# Designing a minibinder against UPF0248 protein SSO2687

The target is UPF0248 protein SSO2687, from the archaeal family Sulfolobaceae.

Target sequence: MKIKDAINRVRWKYKEKIDDYVIVIKDKLTETGLKEIPFTDIYTVDNNYLYLKGEDTIIPLHRVLMIRRKSDDALIWKRGD

Starting minibinder, 90 residues: NNERKNQKRILAKLKKILKIAKEIENKVETGSESKEIVKKQFSKLQKEMPKVDDEVDDVEGQEPSDLLQMVKSYKNMVQRLFYKINKLLQ

Computed backbone of the complex, before any changes:
Amino acid sequence: MKIKDAINRVRWKYKEKIDDYVIVIKDKLTETGLKEIPFTDIYTVDNNYLYLKGEDTIIPLHRVLMIRRKSDDALIWKRGD
Amino acid sequence: NNERKNQKRILAKLKKILKIAKEIENKVETGSESKEIVKKQFSKLQKEMPKVDDEVDDVEGQEPSDLLQMVKSYKNMVQRLFYKINKLLQ
């Protein structure tokens, strides 16, 4: 499943509990090299970019490594699957 | 020096991308081409930007200068315009 479709599926399927879900991206500026983006920060997604609410922030989809549920640490989607 | 040469190269890429993005923005705003054609043009441009964005991140910590500030400013302009184009195409 493509990352765009996985993001949209989570946004539709889990919209009533969407605050439990995060996207994990590659980020050179953090100590771990990873950054979590809450689904509540997402404005929209297209084939190439993730668009965040507020400051006109865009993130290339190729930086997304996984989607995770915070409450039980479940892996919803992982790059390479 | 090699840092300044690299920053100038990155700036040139950003200026080219920004010029094309402005042409796309104009096409969407004037309706001079169909949204389907413009979406394909935008998608092609979107695939070029992530590598340039990584290059900007690599130089972002270098010694402050007017040239480095221009690189950061042009990256921000491209990102804001991509966001706007996406909104216009919705």

The site on the target includes a strand surface formed by Tyr43, Tyr49, Tyr51, Ile58 and Pro60. Around it are the polar loop residues Asp46 and Asn48, the acidic Glu55 and Asp56, and a basic region made of Lys28, His62 and Arg63. The binder meets this site with helices 2 and 3.

All structures and binding outcomes here are computed predictions, not measurements. Each variant is made from, and compared with, the best design so far, called the incumbent.

## 1. Asn86→Thr

Asn86→Thr, in binder helix 3, is predicted to destabilize the complex. Asparagine hydrogen-bonds to target Asp46 and rests against target Tyr51. Threonine stays against Tyr51 and bonds to it in place of Asp46, while binder Ser43 and Gln46 lose their bonds to target Asn48. The shorter polar side chain seems to support this network less well, and Asn86 stays.

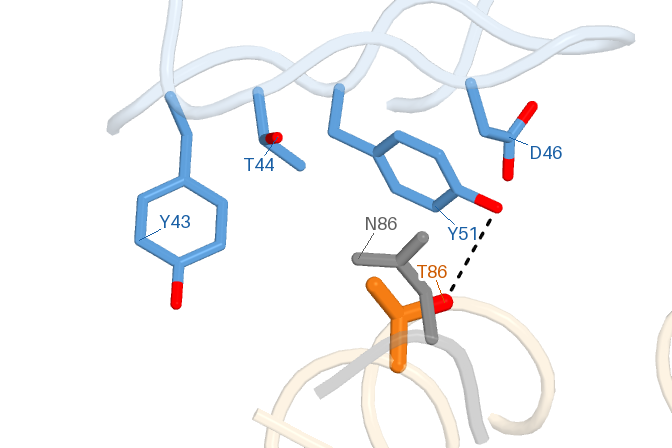
Asn86→Thr, with the old side chain in gray, the new one in orange, and target Tyr43, Thr44, Asp46 and Tyr51 in blue. In every panel, a dashed line is a polar contact in that particular model; some don't hold up in repeat predictions, and the text doesn't count them.

## 2. Asn86→Ser

With Asn86→Ser at the same position, the design is predicted to bind worse. Serine still touches target Tyr51, but the hydrogen bond to target Asp46 disappears and nothing replaces it. The likely cost is giving up a polar contact without offering any extra nonpolar surface in return.

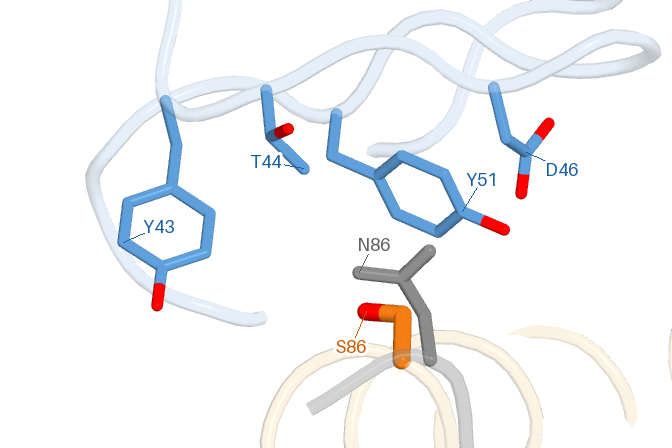
Asn86→Ser beside target Tyr43, Thr44, Asp46 and Tyr51.

## 3. Lys47→Asp

The helix 2 mutation Lys47→Asp is expected to reduce affinity. Lysine only grazes target Asn48, whereas aspartate hydrogen-bonds to it. However, binder Ser43 and Gln46 lose their own bonds to that asparagine. The aspartate may be competing with its neighbours, and new contacts farther along the helix, with target Tyr49 and His62, do not compensate.

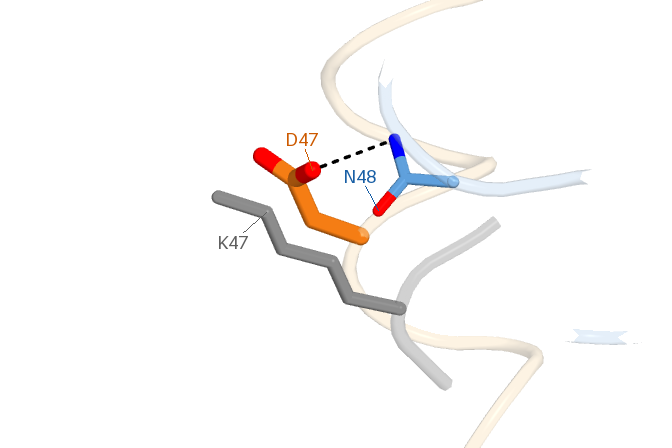
Lys47→Asp next to target Asn48.

## 4. Asp53→His

Asp53→His, also in helix 2, leaves predicted binding about the same. The aspartate forms a salt bridge with target Arg63, and histidine lies against that arginine instead. Elsewhere, binder Lys87 gains a salt bridge to target Glu55. The original charge pair may be dispensable, or the new one may offset its loss. The starting design remains the incumbent.

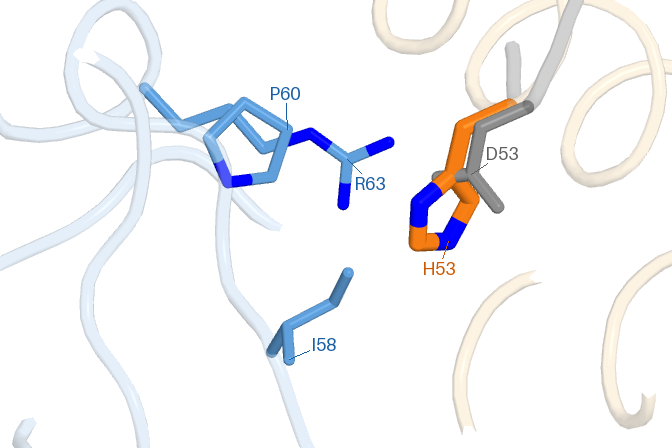
Asp53→His with target Ile58, Pro60 and Arg63.

## 5. Gln46→Ala

By the model, the helix 2 variant Gln46→Ala is less likely to bind. Glutamine hydrogen-bonds to target Asp46, Asn48 and Tyr51 and fits against Asn48 and Tyr49. Alanine hardly reaches this surface, and binder Ser43 also loses its bond to target Asn48. A long side chain ending in an amide, which can both donate and accept hydrogen bonds, appears well matched to this polar cluster.

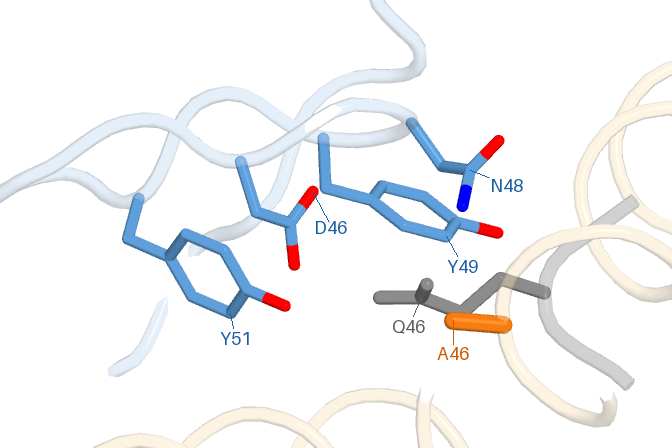
Gln46→Ala facing target Asp46, Asn48, Tyr49 and Tyr51.

## 6. Gln62→Glu

Gln62→Glu, in a binder loop, is expected neither to help nor to hurt. Neither side chain makes lasting contact with the target, so the added negative charge presumably has no partner to act on. The mutation is not kept.

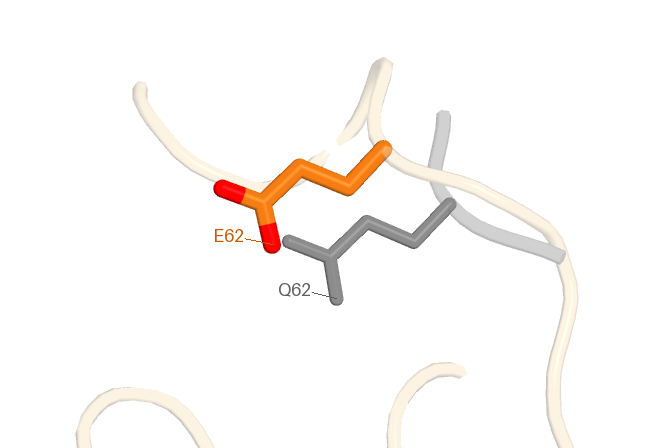
Gln62→Glu, with no target residue near enough to be drawn.

## 7. Tyr83→Asn

In helix 3, Tyr83→Asn is predicted to destabilize the complex severely. The tyrosine nestles among target Tyr43, Tyr51, Leu52, Asp56, Thr57 and Ile58 and hydrogen-bonds to the Leu52 backbone. With asparagine, the binder cannot be placed reliably on the target, so there are no new contacts to compare. A small polar residue probably cannot fill the space the ring occupies.

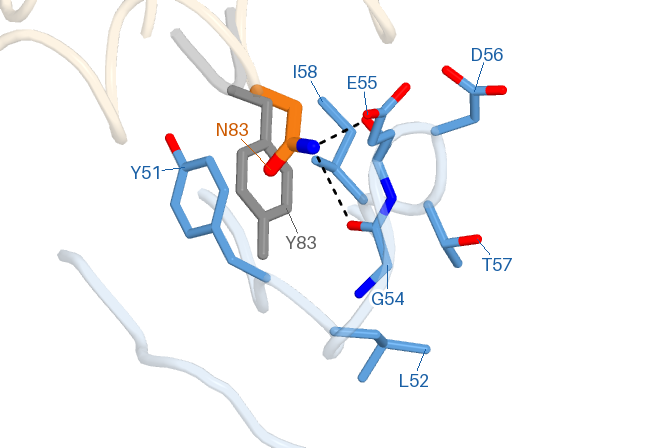
Tyr83→Asn among target residues including Tyr51, Leu52, Asp56 and Ile58.

## 8. Gln46→Val

The helix 2 variant Gln46→Val is predicted to bind far worse. Valine has no polar group to reproduce glutamine's bonds to target Asp46, Asn48 and Tyr51, and no trustworthy arrangement of the complex emerges. Its branch close to the backbone may also crowd the site, which could explain why it fares worse than alanine.

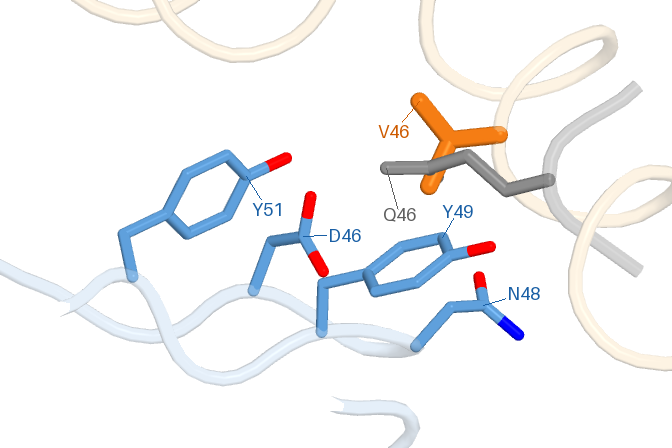
Gln46→Val with target Asp46, Asn48, Tyr49 and Tyr51.

## 9. Ser43→Gln

Ser43→Gln, one turn earlier in helix 2, is expected to hurt. Serine hydrogen-bonds to target Asn48, while the longer glutamine only brushes target Asn47 and Asn48. The bond between binder Asn86 and target Asp46 is lost too. This suggests that a short side chain is better at putting a polar group where the target loop can use it.

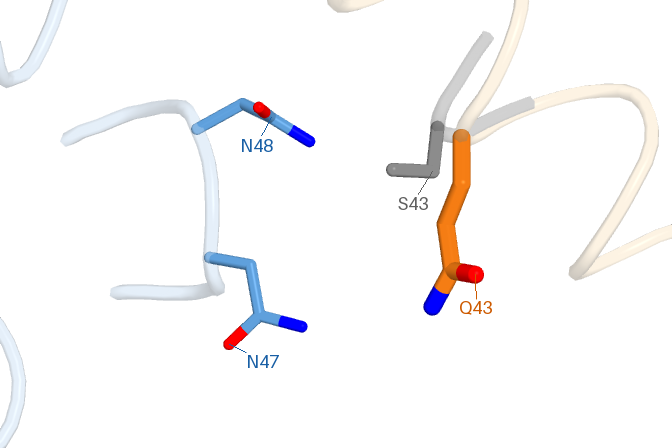
Ser43→Gln near target Asn47 and Asn48.

## 10. Met49→Val

Met49→Val in helix 2 makes the design less likely to bind, by the model. Methionine makes only glancing contact with target Tyr49, and valine sits more firmly against it. Meanwhile binder Asp53 loses its salt bridge to target Arg63, binder Lys75 comes close to that like-charged arginine, and binder Asn86 loses its bond to target Asp46. These indirect costs may outweigh the local gain.

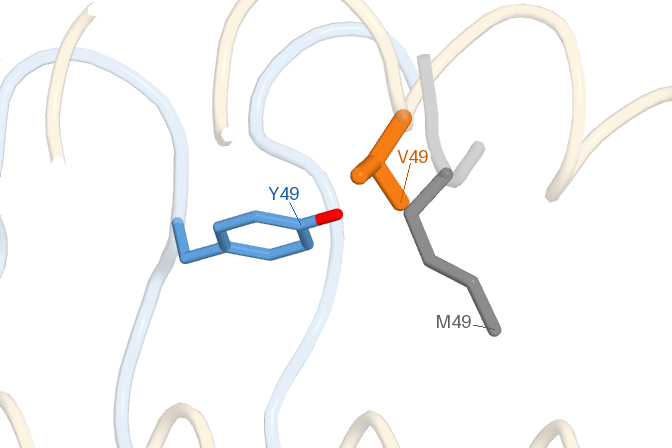
Met49→Val beside target Tyr49.

## 11. Pro50→Val

Pro50→Val, in helix 2, is predicted to stabilize the complex greatly. Proline contacts target Pro60 and His62. Valine lies against target Tyr49 and Pro60, and its backbone hydrogen-bonds to Tyr49. Binder Asp53 now meets target Pro60 and binder Asp54 bonds to target His62, although binder Ser43 and Asn86 lose their bonds to target Asn48 and Asp46, respectively.

Valine's nonpolar surface plausibly suits the target's tyrosine and proline rings. Removing a proline, which interrupts helical hydrogen bonding, may also let the helix settle better. This variant becomes the incumbent.

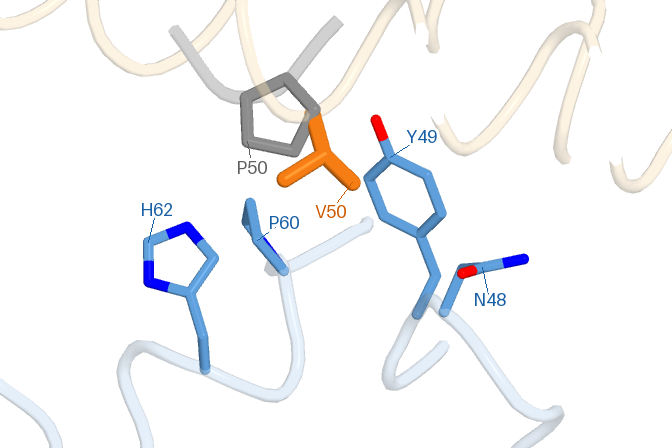
Pro50→Val with target Asn48, Tyr49, Pro60 and His62.

## 12. Tyr83→Phe

Predicted affinity is essentially unchanged by Tyr83→Phe in helix 3. Phenylalanine keeps the ring contacts with target Tyr43, Tyr51, Leu52, Asp56, Thr57 and Ile58, giving up only the hydrogen bond to the Leu52 backbone. Set beside the asparagine result, this implies that the ring matters much more than the hydroxyl. The incumbent retains tyrosine.

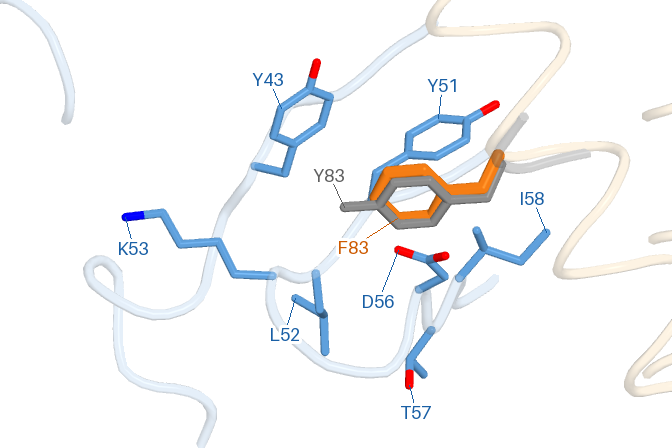
Tyr83→Phe among target residues including Tyr43, Tyr51, Leu52 and Ile58.

## 13. Asp54→Ile

Asp54→Ile, in helix 2, is expected to reduce affinity. Aspartate hydrogen-bonds to target His62 and forms a salt bridge with target Arg63, whereas isoleucine simply leans on His62. Binder Val50 also loses its backbone bond to target Tyr49 and its contact with target Pro60, and binder Lys75 approaches the positive Arg63. This basic edge of the site appears to prefer an acidic partner to a hydrophobic one.

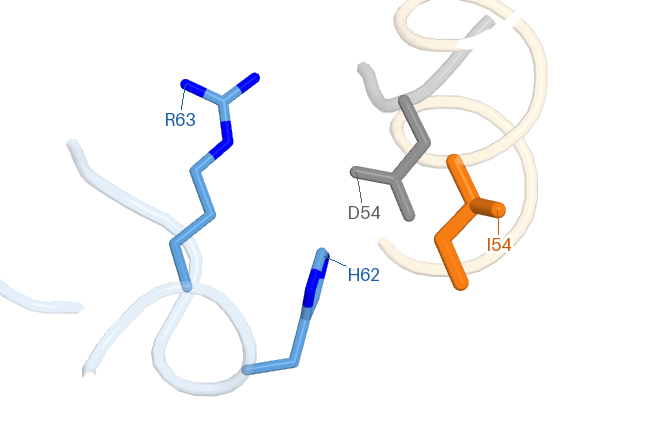
Asp54→Ile facing target His62 and Arg63.

## 14. Asp58→Glu

With Asp58→Glu, late in helix 2, the design is predicted to bind about as well as the incumbent. Aspartate forms a salt bridge with target Lys28, which glutamate scarcely touches. That pairing may contribute little, or a negative charge nearby may be enough. The binder keeps Asp58.

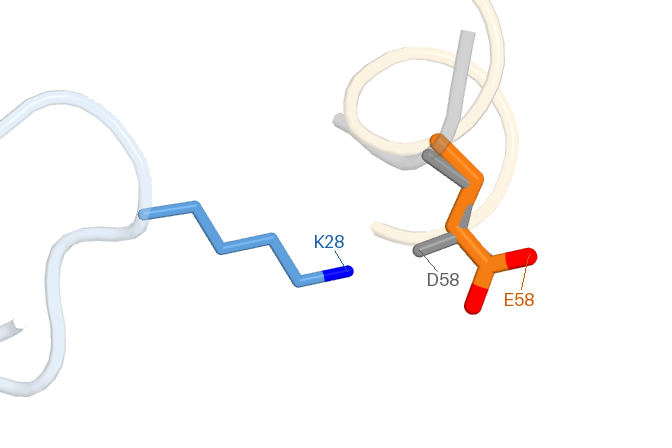
Asp58→Glu near target Lys28.

## 15. Ser43→Asp

The helix 2 mutation Ser43→Asp is expected to enhance affinity. In the incumbent, serine has only marginal contact with target Asn48. Aspartate restores a hydrogen bond there, and the bond between binder Asn86 and target Asp46 returns as well. A short carboxylate seems well placed to accept a bond from the target's amide. The new incumbent carries Ser43→Asp + Pro50→Val.

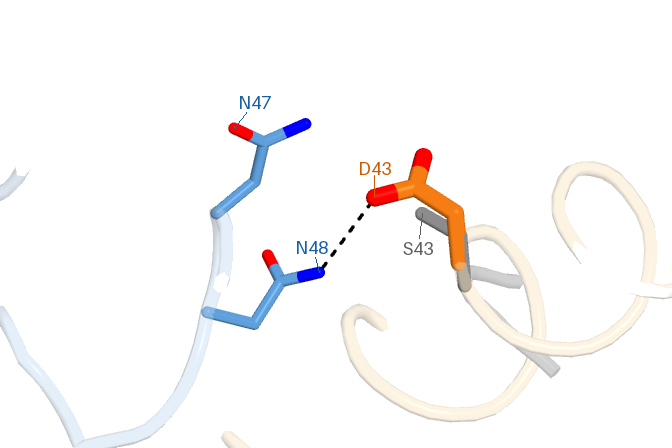
Ser43→Asp beside target Asn47 and Asn48.

## 16. Asn86→Val

Asn86→Val, in helix 3, has little effect on the predicted stability of the complex. Valine gives up the hydrogen bond to target Asp46 but keeps contact with target Tyr51 and adds Thr44, while binder Tyr83 loses touch with target Thr57. Nonpolar contact may compensate for the bond in a way that serine and threonine do not, though those were tried on the starting design. Asparagine is retained.

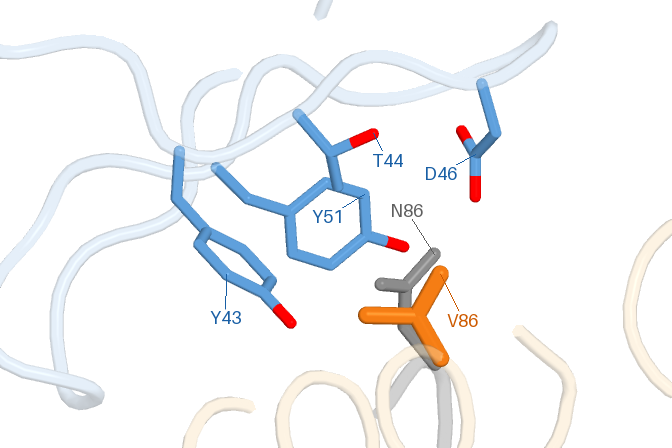
Asn86→Val with target Tyr43, Thr44, Asp46 and Tyr51.

## 17. Gln79→Glu

By the model, the helix 3 variant Gln79→Glu is about as likely to bind as the incumbent. Both side chains rest on target Ile58, a contact that probably depends more on shape than on charge. Binder Asp53 trades its contacts with target Tyr49 and Pro60 for a salt bridge to Arg63, and binder Val50 loses its backbone bond to Tyr49. The mutation is not carried forward.

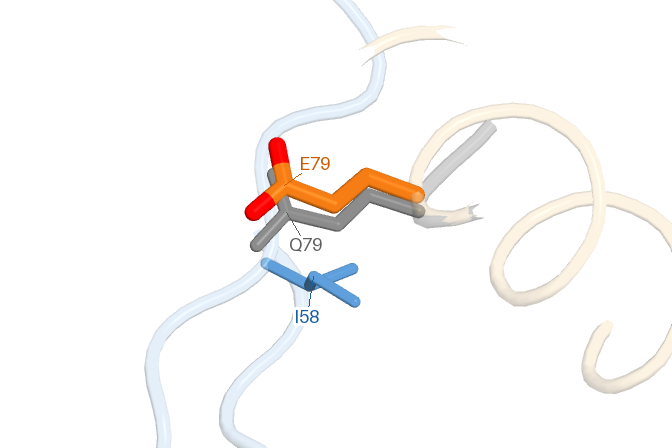
Gln79→Glu next to target Ile58.

## 18. Asp43→Ala

Asp43→Ala in helix 2 is expected to hurt. Alanine remains at the fringe of target Asn48 but cannot make aspartate's hydrogen bond, and binder Asn86 again loses its bond to target Asp46. This reverses the contact gains of variant 15 and supports the idea that a short, hydrogen-bonding side chain suits this position. Asp43 stays.

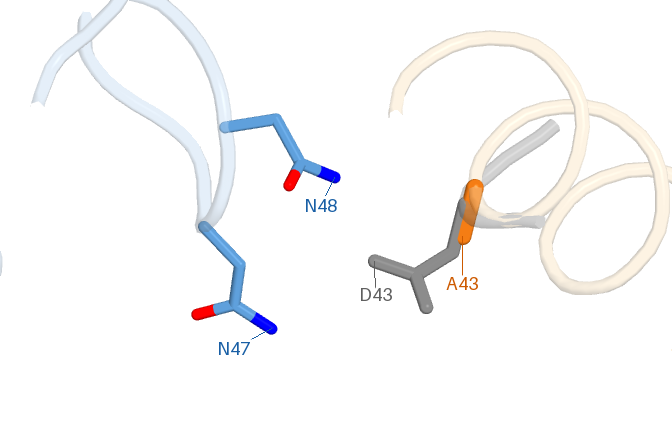
Asp43→Ala near target Asn47 and Asn48.

## 19. Asp53→Gln

Asp53→Gln, in helix 2, is expected to leave affinity about where it is. Glutamine keeps aspartate's hydrogen bond to target Tyr49 and its contact with Pro60, and adds a bond to the backbone of target Ile58. Binder Asp57 switches its salt bridge from target Lys28 to Arg63. As with histidine, the result suggests that a negative charge is not required here. The incumbent is unchanged.

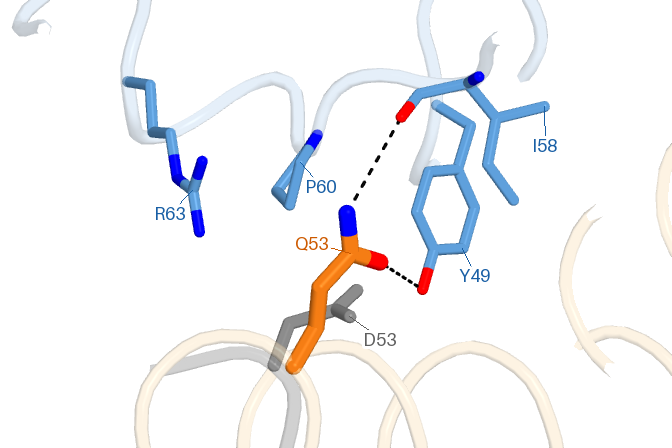
Asp53→Gln with target Tyr49, Ile58, Pro60 and Arg63.

## The final design

The best design carries Ser43→Asp + Pro50→Val. It is predicted to bind far better than the starting design, and its interface is modelled with confidence.

Final sequence: NNERKNQKRILAKLKKILKIAKEIENKVETGSESKEIVKKQFDKLQKEMVKVDDEVDDVEGQEPSDLLQMVKSYKNMVQRLFYKINKLLQ

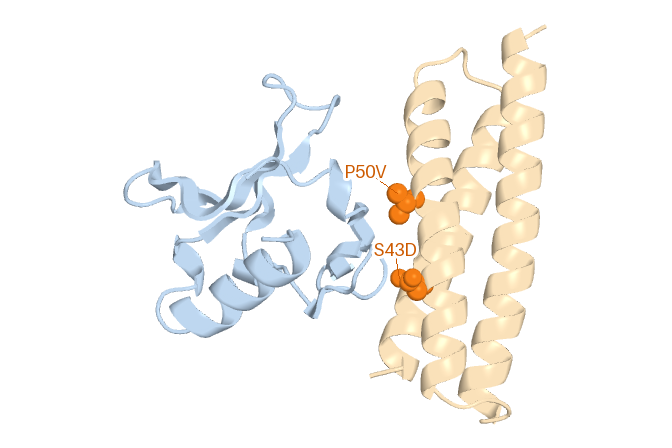
The whole final complex, with the target in pale blue, the binder in pale orange, and the side chains from Ser43→Asp + Pro50→Val as orange spheres.

## What this target wants from a binder

The predictions favor an interface built on binder positions 83, 46 and 50. Position 83 needs an aromatic ring, tyrosine or phenylalanine, among target Tyr43, Tyr51 and Ile58. Position 46 favors glutamine, bonding to target Asp46, Asn48 and Tyr51. At position 50, valine against target Tyr49 and Pro60 gives the largest predicted gain.

Aspartates are favored on either side of this core, at binder position 43 for target Asn48 and at position 54 for target His62 and Arg63. Binder position 86 accepts asparagine or valine. Positions 53, 58, 62 and 79 tolerate the polar replacements tried, with no predicted benefit.

On the binder, the predictions argue against a small polar residue at 83, alanine or valine at 46, proline at 50, isoleucine at 54, glutamine or alanine at 43, and serine or threonine at 86. They also disfavor aspartate at 47 and valine at 49, each of which gains a local contact while disturbing others across the interface.